# Side-chain swaps in an antibody Fv designed against histone H1

The target is histone H1 from Fungi incertae sedis, possibly a single domain of it: MARGSPAKSKKQASPPSHPKYEDMIRDAIVALKERKGSSRQAIKKYILNTYKLPDNAVTNNRLKLAITKGVDKGTFSFVNGKYSS

The starting Fv, with its heavy (H:) and light (L:) chains each numbered sequentially, is: VH: EVQLQESGPSLVKPSQTLSLTCSVTGDSITRRIWSWIRKFPGNKLEYMGYINQGGSTYYHPSLKSRISITRDTSKNQYYLQLNSVTTEDTATYYCARSSFEYWGQGTSVTVSS VL: DIVLTQSPATLSVTPGDSVSLSCRASQSVDLLLHWYQQKSHESPRLLIKYADERASGIPSRFSGSGSGTDFTLSINSVETEDFGMYFCQQRDLQLNTFGGGTKLEIK

Predicted structure:
């Protein structure tokens, strides 16, 4: 018995429901407008609420990875525990 | 292409201050985090500290009382100063850019009477 | 502080063998772990960044895996130029530590 195509049967990989994490982090920093930069927790809270993402290990790990990569390549500055763009 | 080059003395006497320079080309030192790392005899690596995009520093706790990392943005250089050295500070010293794809070639420093 | 324990300390192999090197962290470092190769009289060479991403110019025989506390560097079909020291590094924004290294040597 042949199975139907996964593409017709429904839940194929859905399009991304959110921008890349790097872009969401940049948008959070801009939206928060904190003079000395934003904490990772403030950035996380903004992103979870704005993009309706679950507060779980996967999301937390992706956020931490993306913000660290952004600092490493110079997209974000990290000064006194706070992030700015 | 980003390049880093360490320079400084190869021999320092105990109790003196070790001073090293990292000269950077191909990138601005205000755009990244810049680190100092050393390798002891016996192949042990130690991360010493960094200077970030805004000029703030972080130091490994074991070195915090003796270490200073500074920069001169007009020369595109950053510096390591390690006070009160002992023979246990004998090592090869490296400068490196964050993401750690770019390292200097290393400079060997011996602390000896 | 986070301690990284690498094993084995020395691994003796013949060219063509496939090997796995272990790095274990005393507490979770998520995916923030890098792997380096260092040959005699050279600077460290970044092989794997963020647990599993090959750095630019690194041959596909090198791969990384793991997350949290247990990480592996795999070398599929070791070549003669691969002998040397291998280090892991945990990459926290303020705390960085290196493992003690694994020496890969010819049997």

All structures and binding outcomes here are computer predictions, not measurements.

Round 1. H:Ile33Val/H:Ser56Arg is expected to be a weaker binder than the starting design. In CDR-H1, H:Ile33 rests against target Val71, which the shorter valine only grazes. In CDR-H2, H:Ser56 lightly touches target Val79 and Asn80, whereas arginine finds no lasting partner. H:Ser98 also loses its hydrogen bond to the backbone of target Asp72. Either swap could be responsible, and neither is kept.

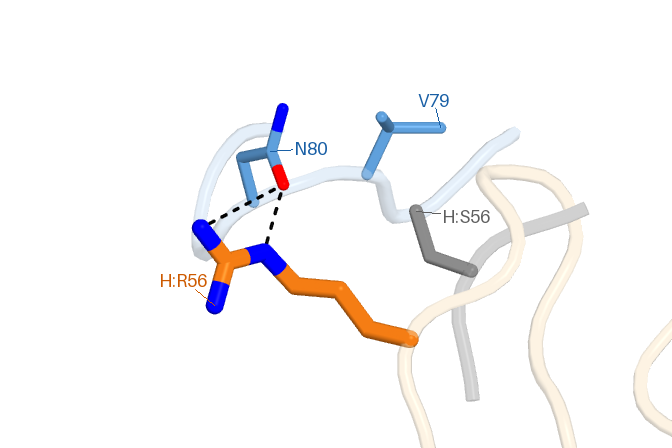
H:Ser56Arg near target Val79 and Asn80, with the old side chain in gray, the new one in orange and target residues in blue. Each close-up shows one of several predicted models, with close polar atoms joined by dashes; the discussion ignores those that don't recur across predictions.

Round 2. With H:Asn52Tyr/L:Leu32Tyr, predicted binding is much weaker. H:Asn52 in CDR-H2 normally hydrogen-bonds to the backbone of target Phe78, while L:Leu32 in CDR-L1 lies against helical target residues Lys64, Leu65 and Thr68. The variant cannot be placed reliably on the target, so its contacts are unknown. A bulky ring may crowd either site, and the starting design stays.

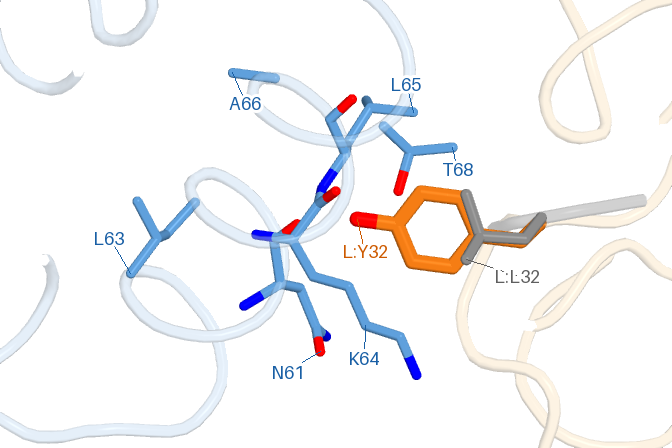
L:Leu32Tyr laid onto the earlier design's pose, near target residues including Lys64, Leu65 and Thr68.

Round 3. H:Asn52Lys alone makes predicted binding much weaker and is dropped. Lysine still lies against target Phe78, but the hydrogen bond to that residue's backbone is gone. Phe78 belongs to a strand, and a short amide is well suited to pairing with exposed strand backbone. Together with the tyrosine result, this suggests that the site needs a precisely placed polar group more than it needs bulk.

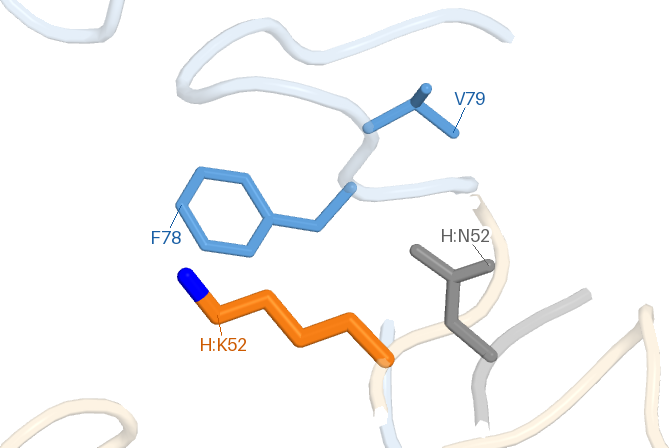
H:Asn52Lys beside target Phe78 and Val79.

Round 4. H:Ser99Arg/L:Leu31Val is expected to be a much weaker binder, so neither swap is kept. In CDR-H3, arginine presses against target Asp72, which serine only brushes, yet it forms no salt bridge. In CDR-L1, valine preserves the leucine's contact with target Leu65. Elsewhere, H:Ile33 loses its packing against target Val71. The large arginine may disturb the heavy chain's fit, though the two swaps are not tested separately.

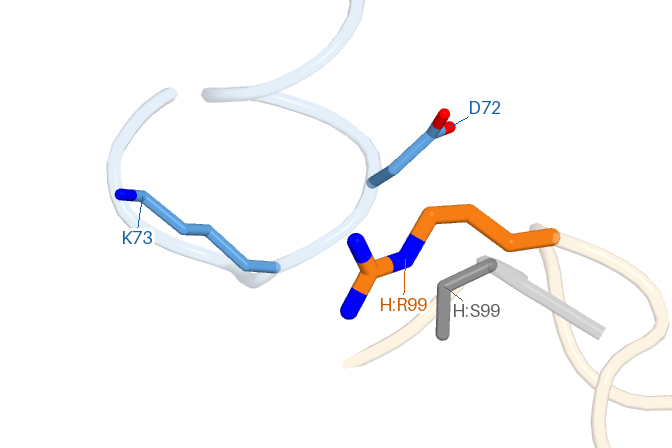
H:Ser99Arg beside target Asp72 and Lys73.

Round 5. Predicted binding is weaker for L:Arg91Ile/L:Gln94Met, and the starting design remains the best design so far. Both swaps lie in CDR-L3. L:Arg91 forms a salt bridge with target Asp72, while the uncharged isoleucine only skims Asp72 and Thr68. Methionine sits against target Phe78 as glutamine does. The lost charge pair is the most visible change, but a double swap cannot establish it as the cause.

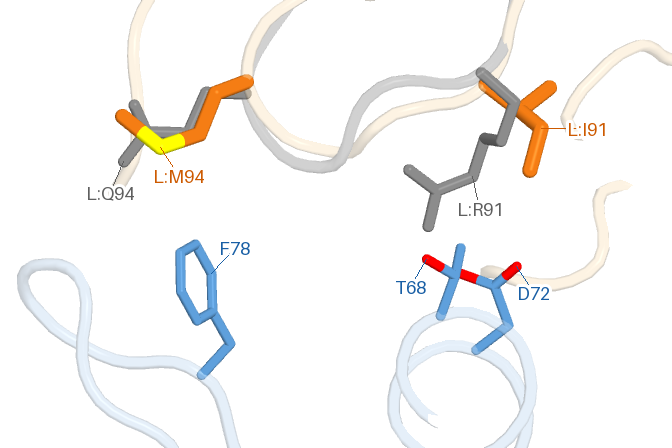
L:Arg91Ile/L:Gln94Met with target Thr68, Asp72 and Phe78.

Round 6. H:Ser56Glu/L:Gln94Met is expected to be a stronger binder and becomes the best design so far. Where serine makes only glancing contact, glutamate lies against target loop residue Asn80 and hydrogen-bonds to its backbone. L:Met94 keeps the contact with target Phe78, while H:Ser98 loses its bond to the backbone of target Asp72. Glutamate's longer reach and its ability to accept a hydrogen bond plausibly help, although methionine may contribute too.

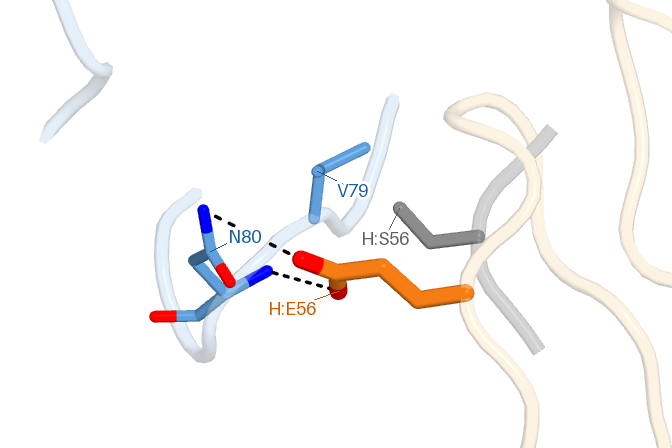
H:Ser56Glu beside target Val79 and Asn80.

Round 7. H:Ser98Ala leaves predicted binding about the same, and serine is retained. In the best design so far, this CDR-H3 serine only just reaches target Asp72, and alanine settles against it more closely. Since the serine's hydrogen bond is already absent in this design, removing the hydroxyl may cost little. The closer contact brings no evident reward either.

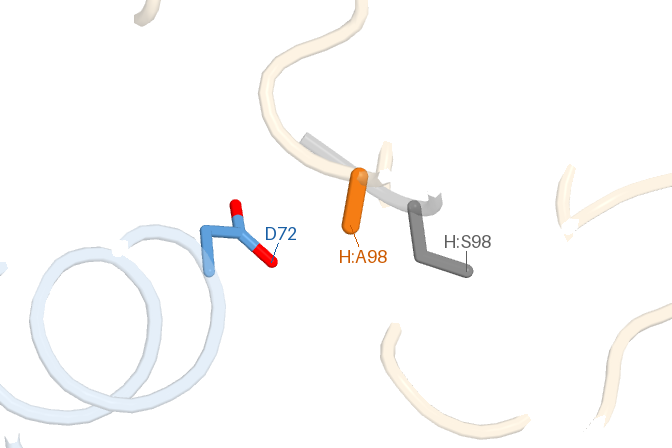
H:Ser98Ala next to target Asp72.

Round 8. L:Tyr50Arg/L:Asp92Arg gives much weaker predicted binding and is discarded. L:Tyr50 in CDR-L2 does two jobs, lying across target Leu65 and Lys69 and hydrogen-bonding to target Asp72. L:Asp92 in CDR-L3 forms a salt bridge with target Lys64. No dependable pose emerges for the variant. A reasonable inference is that it gives up these interactions while bringing two positive charges toward a helical surface that already carries lysines.

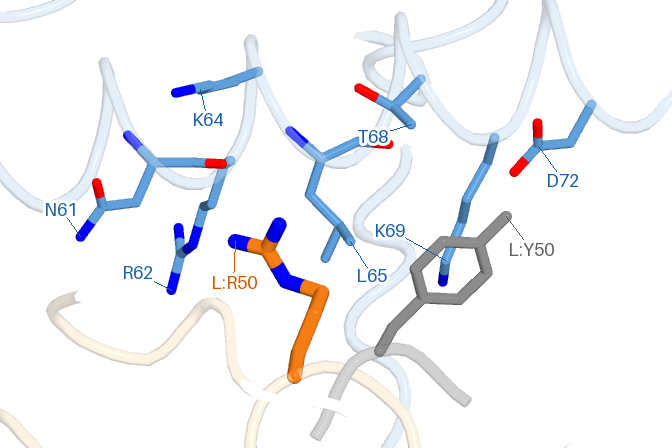
L:Tyr50Arg laid onto the earlier design's pose, near target residues including Leu65, Lys69 and Asp72.

Round 9. With L:Leu93Lys, predicted binding is stronger, and the swap is carried forward. The CDR-L3 leucine packs against target Phe78 and Tyr83, whereas lysine has no consistent contact with the target. In the heavy chain, H:Glu56 gains packing against target Val79, and H:Gln53 loses its hydrogen bond to the backbone of target Phe76. The gain belongs to this single swap, but the contacts do not readily explain it.

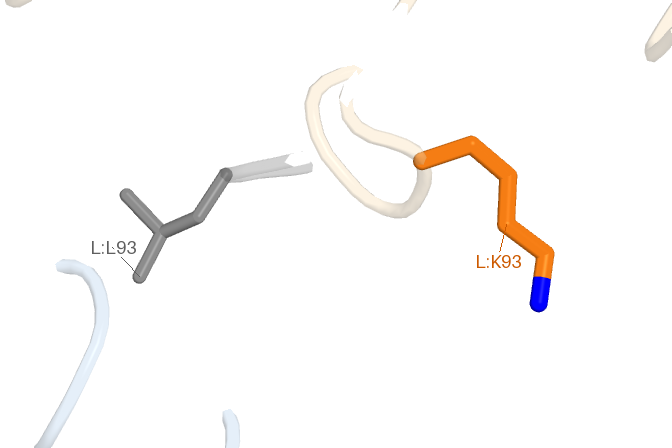
L:Leu93Lys, with the old binder laid onto the new pose and no target residue close enough to be drawn.

Round 10. L:Leu32Ser/L:Tyr50Val is expected to be a much weaker binder than the best design so far and is set aside. Between them, the original residues cover target Lys64, Leu65, Thr68 and Lys69, and the tyrosine bonds to target Asp72. Both replacements are smaller, and valine has no hydroxyl. The variant's placement is too uncertain to read contacts from, but poorer coverage of the helical surface is a likely reason.

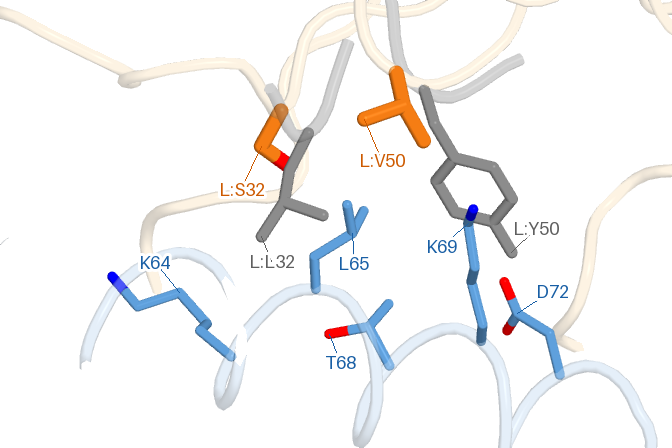
L:Leu32Ser/L:Tyr50Val laid onto the earlier design's pose, with target Lys64, Leu65, Thr68, Lys69 and Asp72.

Round 11. Predicted binding is essentially unchanged by H:Arg31Ser. The CDR-H1 arginine only brushes target loop residue Gly74, and serine makes no persistent contact. Losing both length and charge with so little effect suggests that this side chain sits at the margin of the interface. Arginine stays.

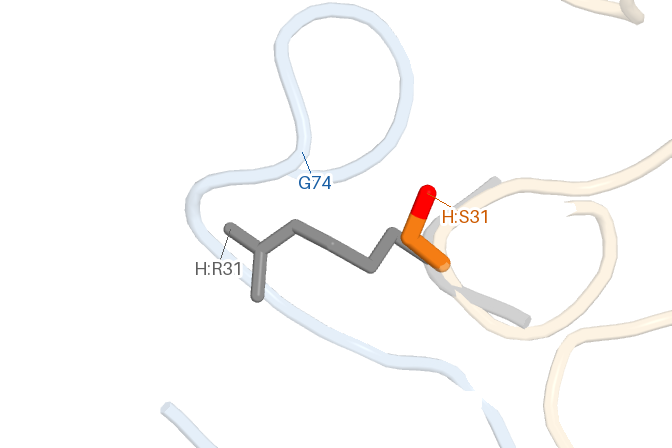
H:Arg31Ser near target Gly74.

Round 12. L:Leu31Phe is expected to bind about as well as the best design so far and is not adopted. Leucine at this point only grazes target Leu65, and phenylalanine instead grazes Arg3 and Lys8 near the target's N-terminus. L:Asp52 also gains a salt bridge with target Lys8. These new contacts bring no net benefit, perhaps because that end of the target is flexible.

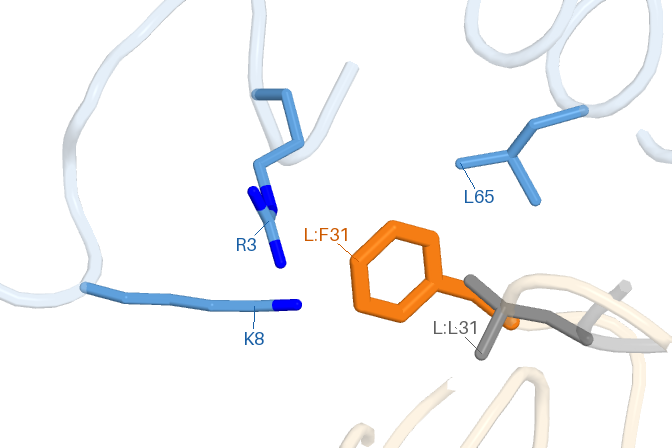
L:Leu31Phe with target Arg3, Lys8 and Leu65.

Round 13. H:Arg32Gln makes no appreciable difference to predicted binding, so arginine remains. This CDR-H1 arginine rests against target Gly74, while glutamine lightly touches target Val71, Asp72, Lys73 and Gly74, where helix gives way to loop. The arginine forms no salt bridge here, which may be why a neutral polar residue can stand in for it.

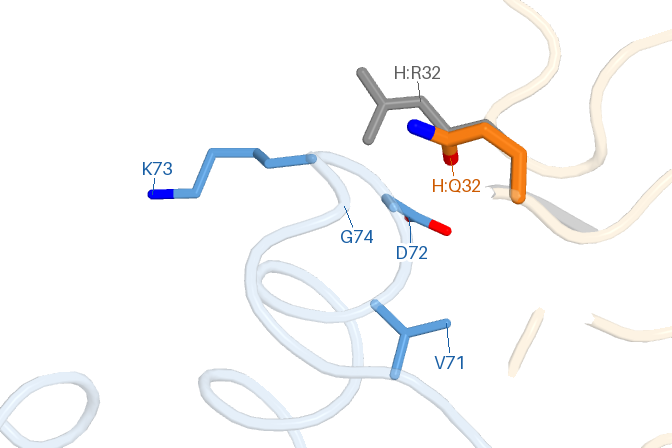
H:Arg32Gln beside target Val71, Asp72, Lys73 and Gly74.

Round 14. For H:Glu56Arg/L:Tyr50Glu, predicted binding is much weaker, and both swaps are dropped. H:Glu56 lies against target Val79 and Asn80 and bonds to the latter's backbone, but an arginine side chain cannot act as the same kind of acceptor. Replacing L:Tyr50 removes the ring from target Leu65 and Lys69 and could put a negative charge beside target Asp72. With no trustworthy pose for the variant, both explanations remain conjecture.

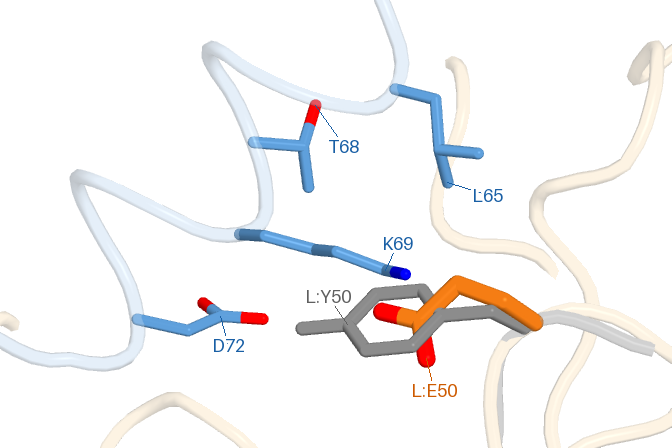
L:Tyr50Glu laid onto the earlier design's pose, with target Leu65, Thr68, Lys69 and Asp72.

Round 15. H:Ser99Gly/L:Arg91Ile is expected to be a stronger binder and becomes the best design so far. Both positions loosen their hold on target Asp72: the serine's packing and the arginine's salt bridge give way to light touches, with isoleucine also skimming target Thr68. Elsewhere, H:Gln53 and H:Ser98 regain their hydrogen bonds to the backbones of target Phe76 and Asp72, respectively, and H:Arg32 settles against target Lys73. Meanwhile, L:Asp30 loses its packing with target Asn61, as does L:Leu32 with target Leu65. Smaller side chains may let the heavy chain seat better. L:Arg91Ile also appears in round 5, where predicted binding is weaker, so either its effect depends on its surroundings or the glycine outweighs its cost.

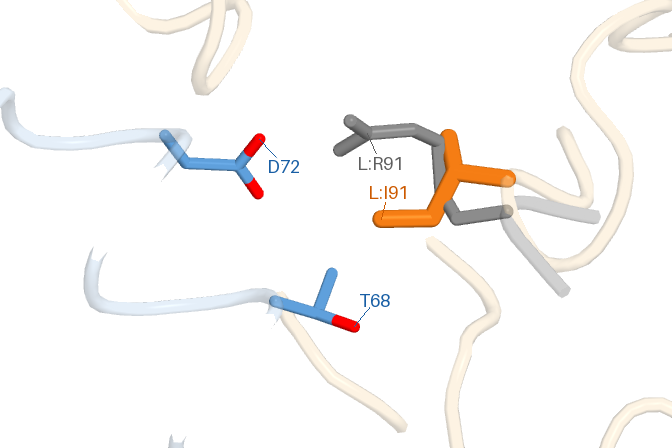
L:Arg91Ile beside target Thr68 and Asp72.

Round 16. H:Glu56Phe/L:Leu32Gln weakens predicted binding and is not kept. Phenylalanine still meets target Val79 but loses both the packing and the backbone hydrogen bond at target Asn80. Glutamine preserves the leucine's contacts with target Lys64 and Thr68 and adds a hydrogen bond to Thr68. The loss at Asn80 may outweigh that addition, or L:32 may simply prefer a nonpolar side chain of leucine's size.

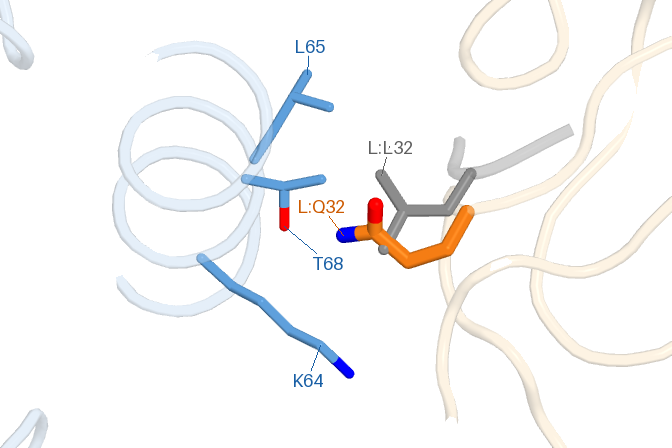
L:Leu32Gln with target Lys64, Leu65 and Thr68.

Round 17. Predicted binding is much weaker with L:Leu31Phe/L:Tyr50Lys, and the pair is discarded. Both original residues lie against target Leu65, and the variant has no reliable pose. L:Leu31Phe alone is neutral in round 12, albeit in an earlier design, so suspicion falls on the lysine. It removes the tyrosine's ring and its bond to target Asp72, and it may repel target Lys69.

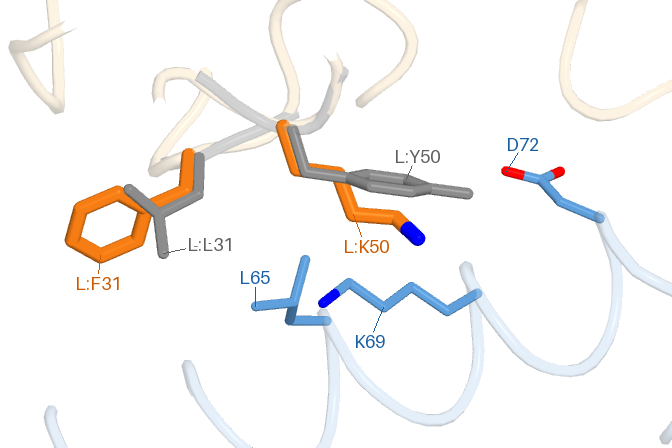
L:Leu31Phe/L:Tyr50Lys laid onto the earlier design's pose, with target Leu65, Lys69 and Asp72.

Round 18. L:Tyr50Asn is expected to be a weaker binder, so tyrosine stays. Asparagine keeps the contact with target Leu65 but loses the packing against Lys69 and the hydrogen bond to Asp72. H:Ser98 also loses its packing and bond at target Asp72, although the backbone of H:Gly99 gains a bond to that residue. This single swap isolates the tyrosine's value, which probably comes from offering a broad ring and a far-reaching hydroxyl together.

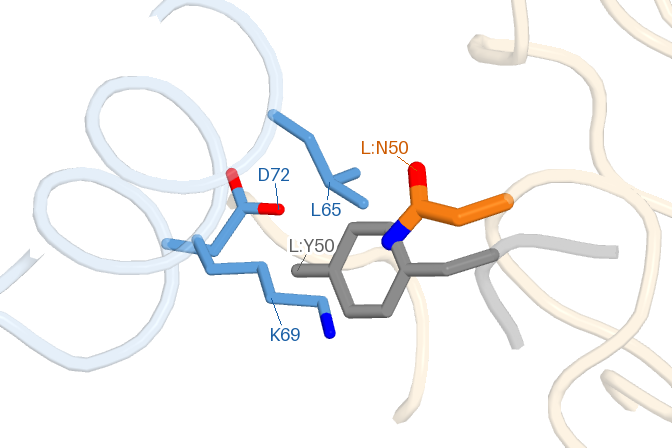
L:Tyr50Asn beside target Leu65, Lys69 and Asp72.

The best design overall comes from round 15 and carries H:Ser56Glu/H:Ser99Gly/L:Arg91Ile/L:Leu93Lys/L:Gln94Met. It is expected to be a much stronger binder than the starting design, and its interface is predicted with confidence. Its sequence is: VH: EVQLQESGPSLVKPSQTLSLTCSVTGDSITRRIWSWIRKFPGNKLEYMGYINQGGETYYHPSLKSRISITRDTSKNQYYLQLNSVTTEDTATYYCARSGFEYWGQGTSVTVSS VL: DIVLTQSPATLSVTPGDSVSLSCRASQSVDLLLHWYQQKSHESPRLLIKYADERASGIPSRFSGSGSGTDFTLSINSVETEDFGMYFCQQIDKMLNTFGGGTKLEIK

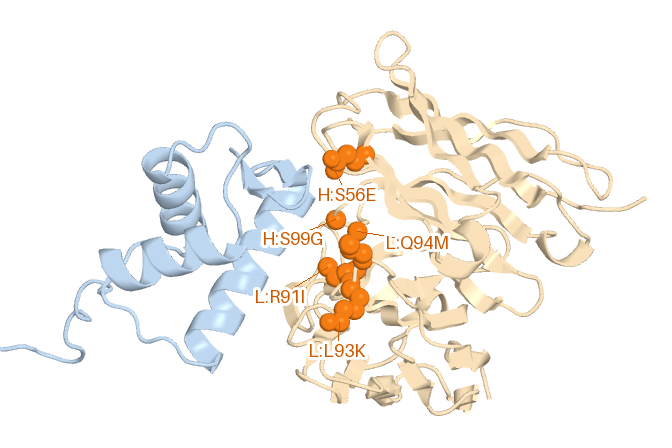
The whole final complex, with the target in pale blue, the binder in pale orange and the side chains that differ from the start as orange spheres.

Against this target, the predictions favor a light chain that covers the helical surface. The clearest preference is for tyrosine at L:50, spanning target Leu65 and Lys69 and bonding to Asp72. Beside it, a medium-sized nonpolar leucine at L:32 appears to suit target Lys64 and Thr68, though it is only ever replaced in double swaps. Acidic residues complement the target's lysines, with L:Asp30 and L:Asp92 paired to Lys64 and L:Glu53 to Lys69.

From the heavy chain, the predictions favor polar groups that reach the target's backbone. Asparagine at H:52, bonded to target Phe78, has the most direct support, followed by glutamate at H:56, bonded to target Asn80. H:Gln53, H:Ser98 and H:Arg32 add further backbone bonds, although the last two tolerate swaps in earlier designs, and H:Ile33 supplies nonpolar packing against target Val71. Glycine at H:99 with isoleucine at L:91 is favored as a pair, and lysine at L:93 is favored despite having no lasting contact.

The predictions argue against replacing L:Tyr50 with smaller or charged residues, putting long or bulky side chains at H:52, and giving up the hydrogen-bond acceptor at H:56. Arginine at H:56, H:99 or L:92 also deserves caution, since each appears only in pairs with weaker predicted binding. An extra salt bridge or hydrogen bond does not guarantee a predicted gain, so judge each swap by how both chains then sit on the target.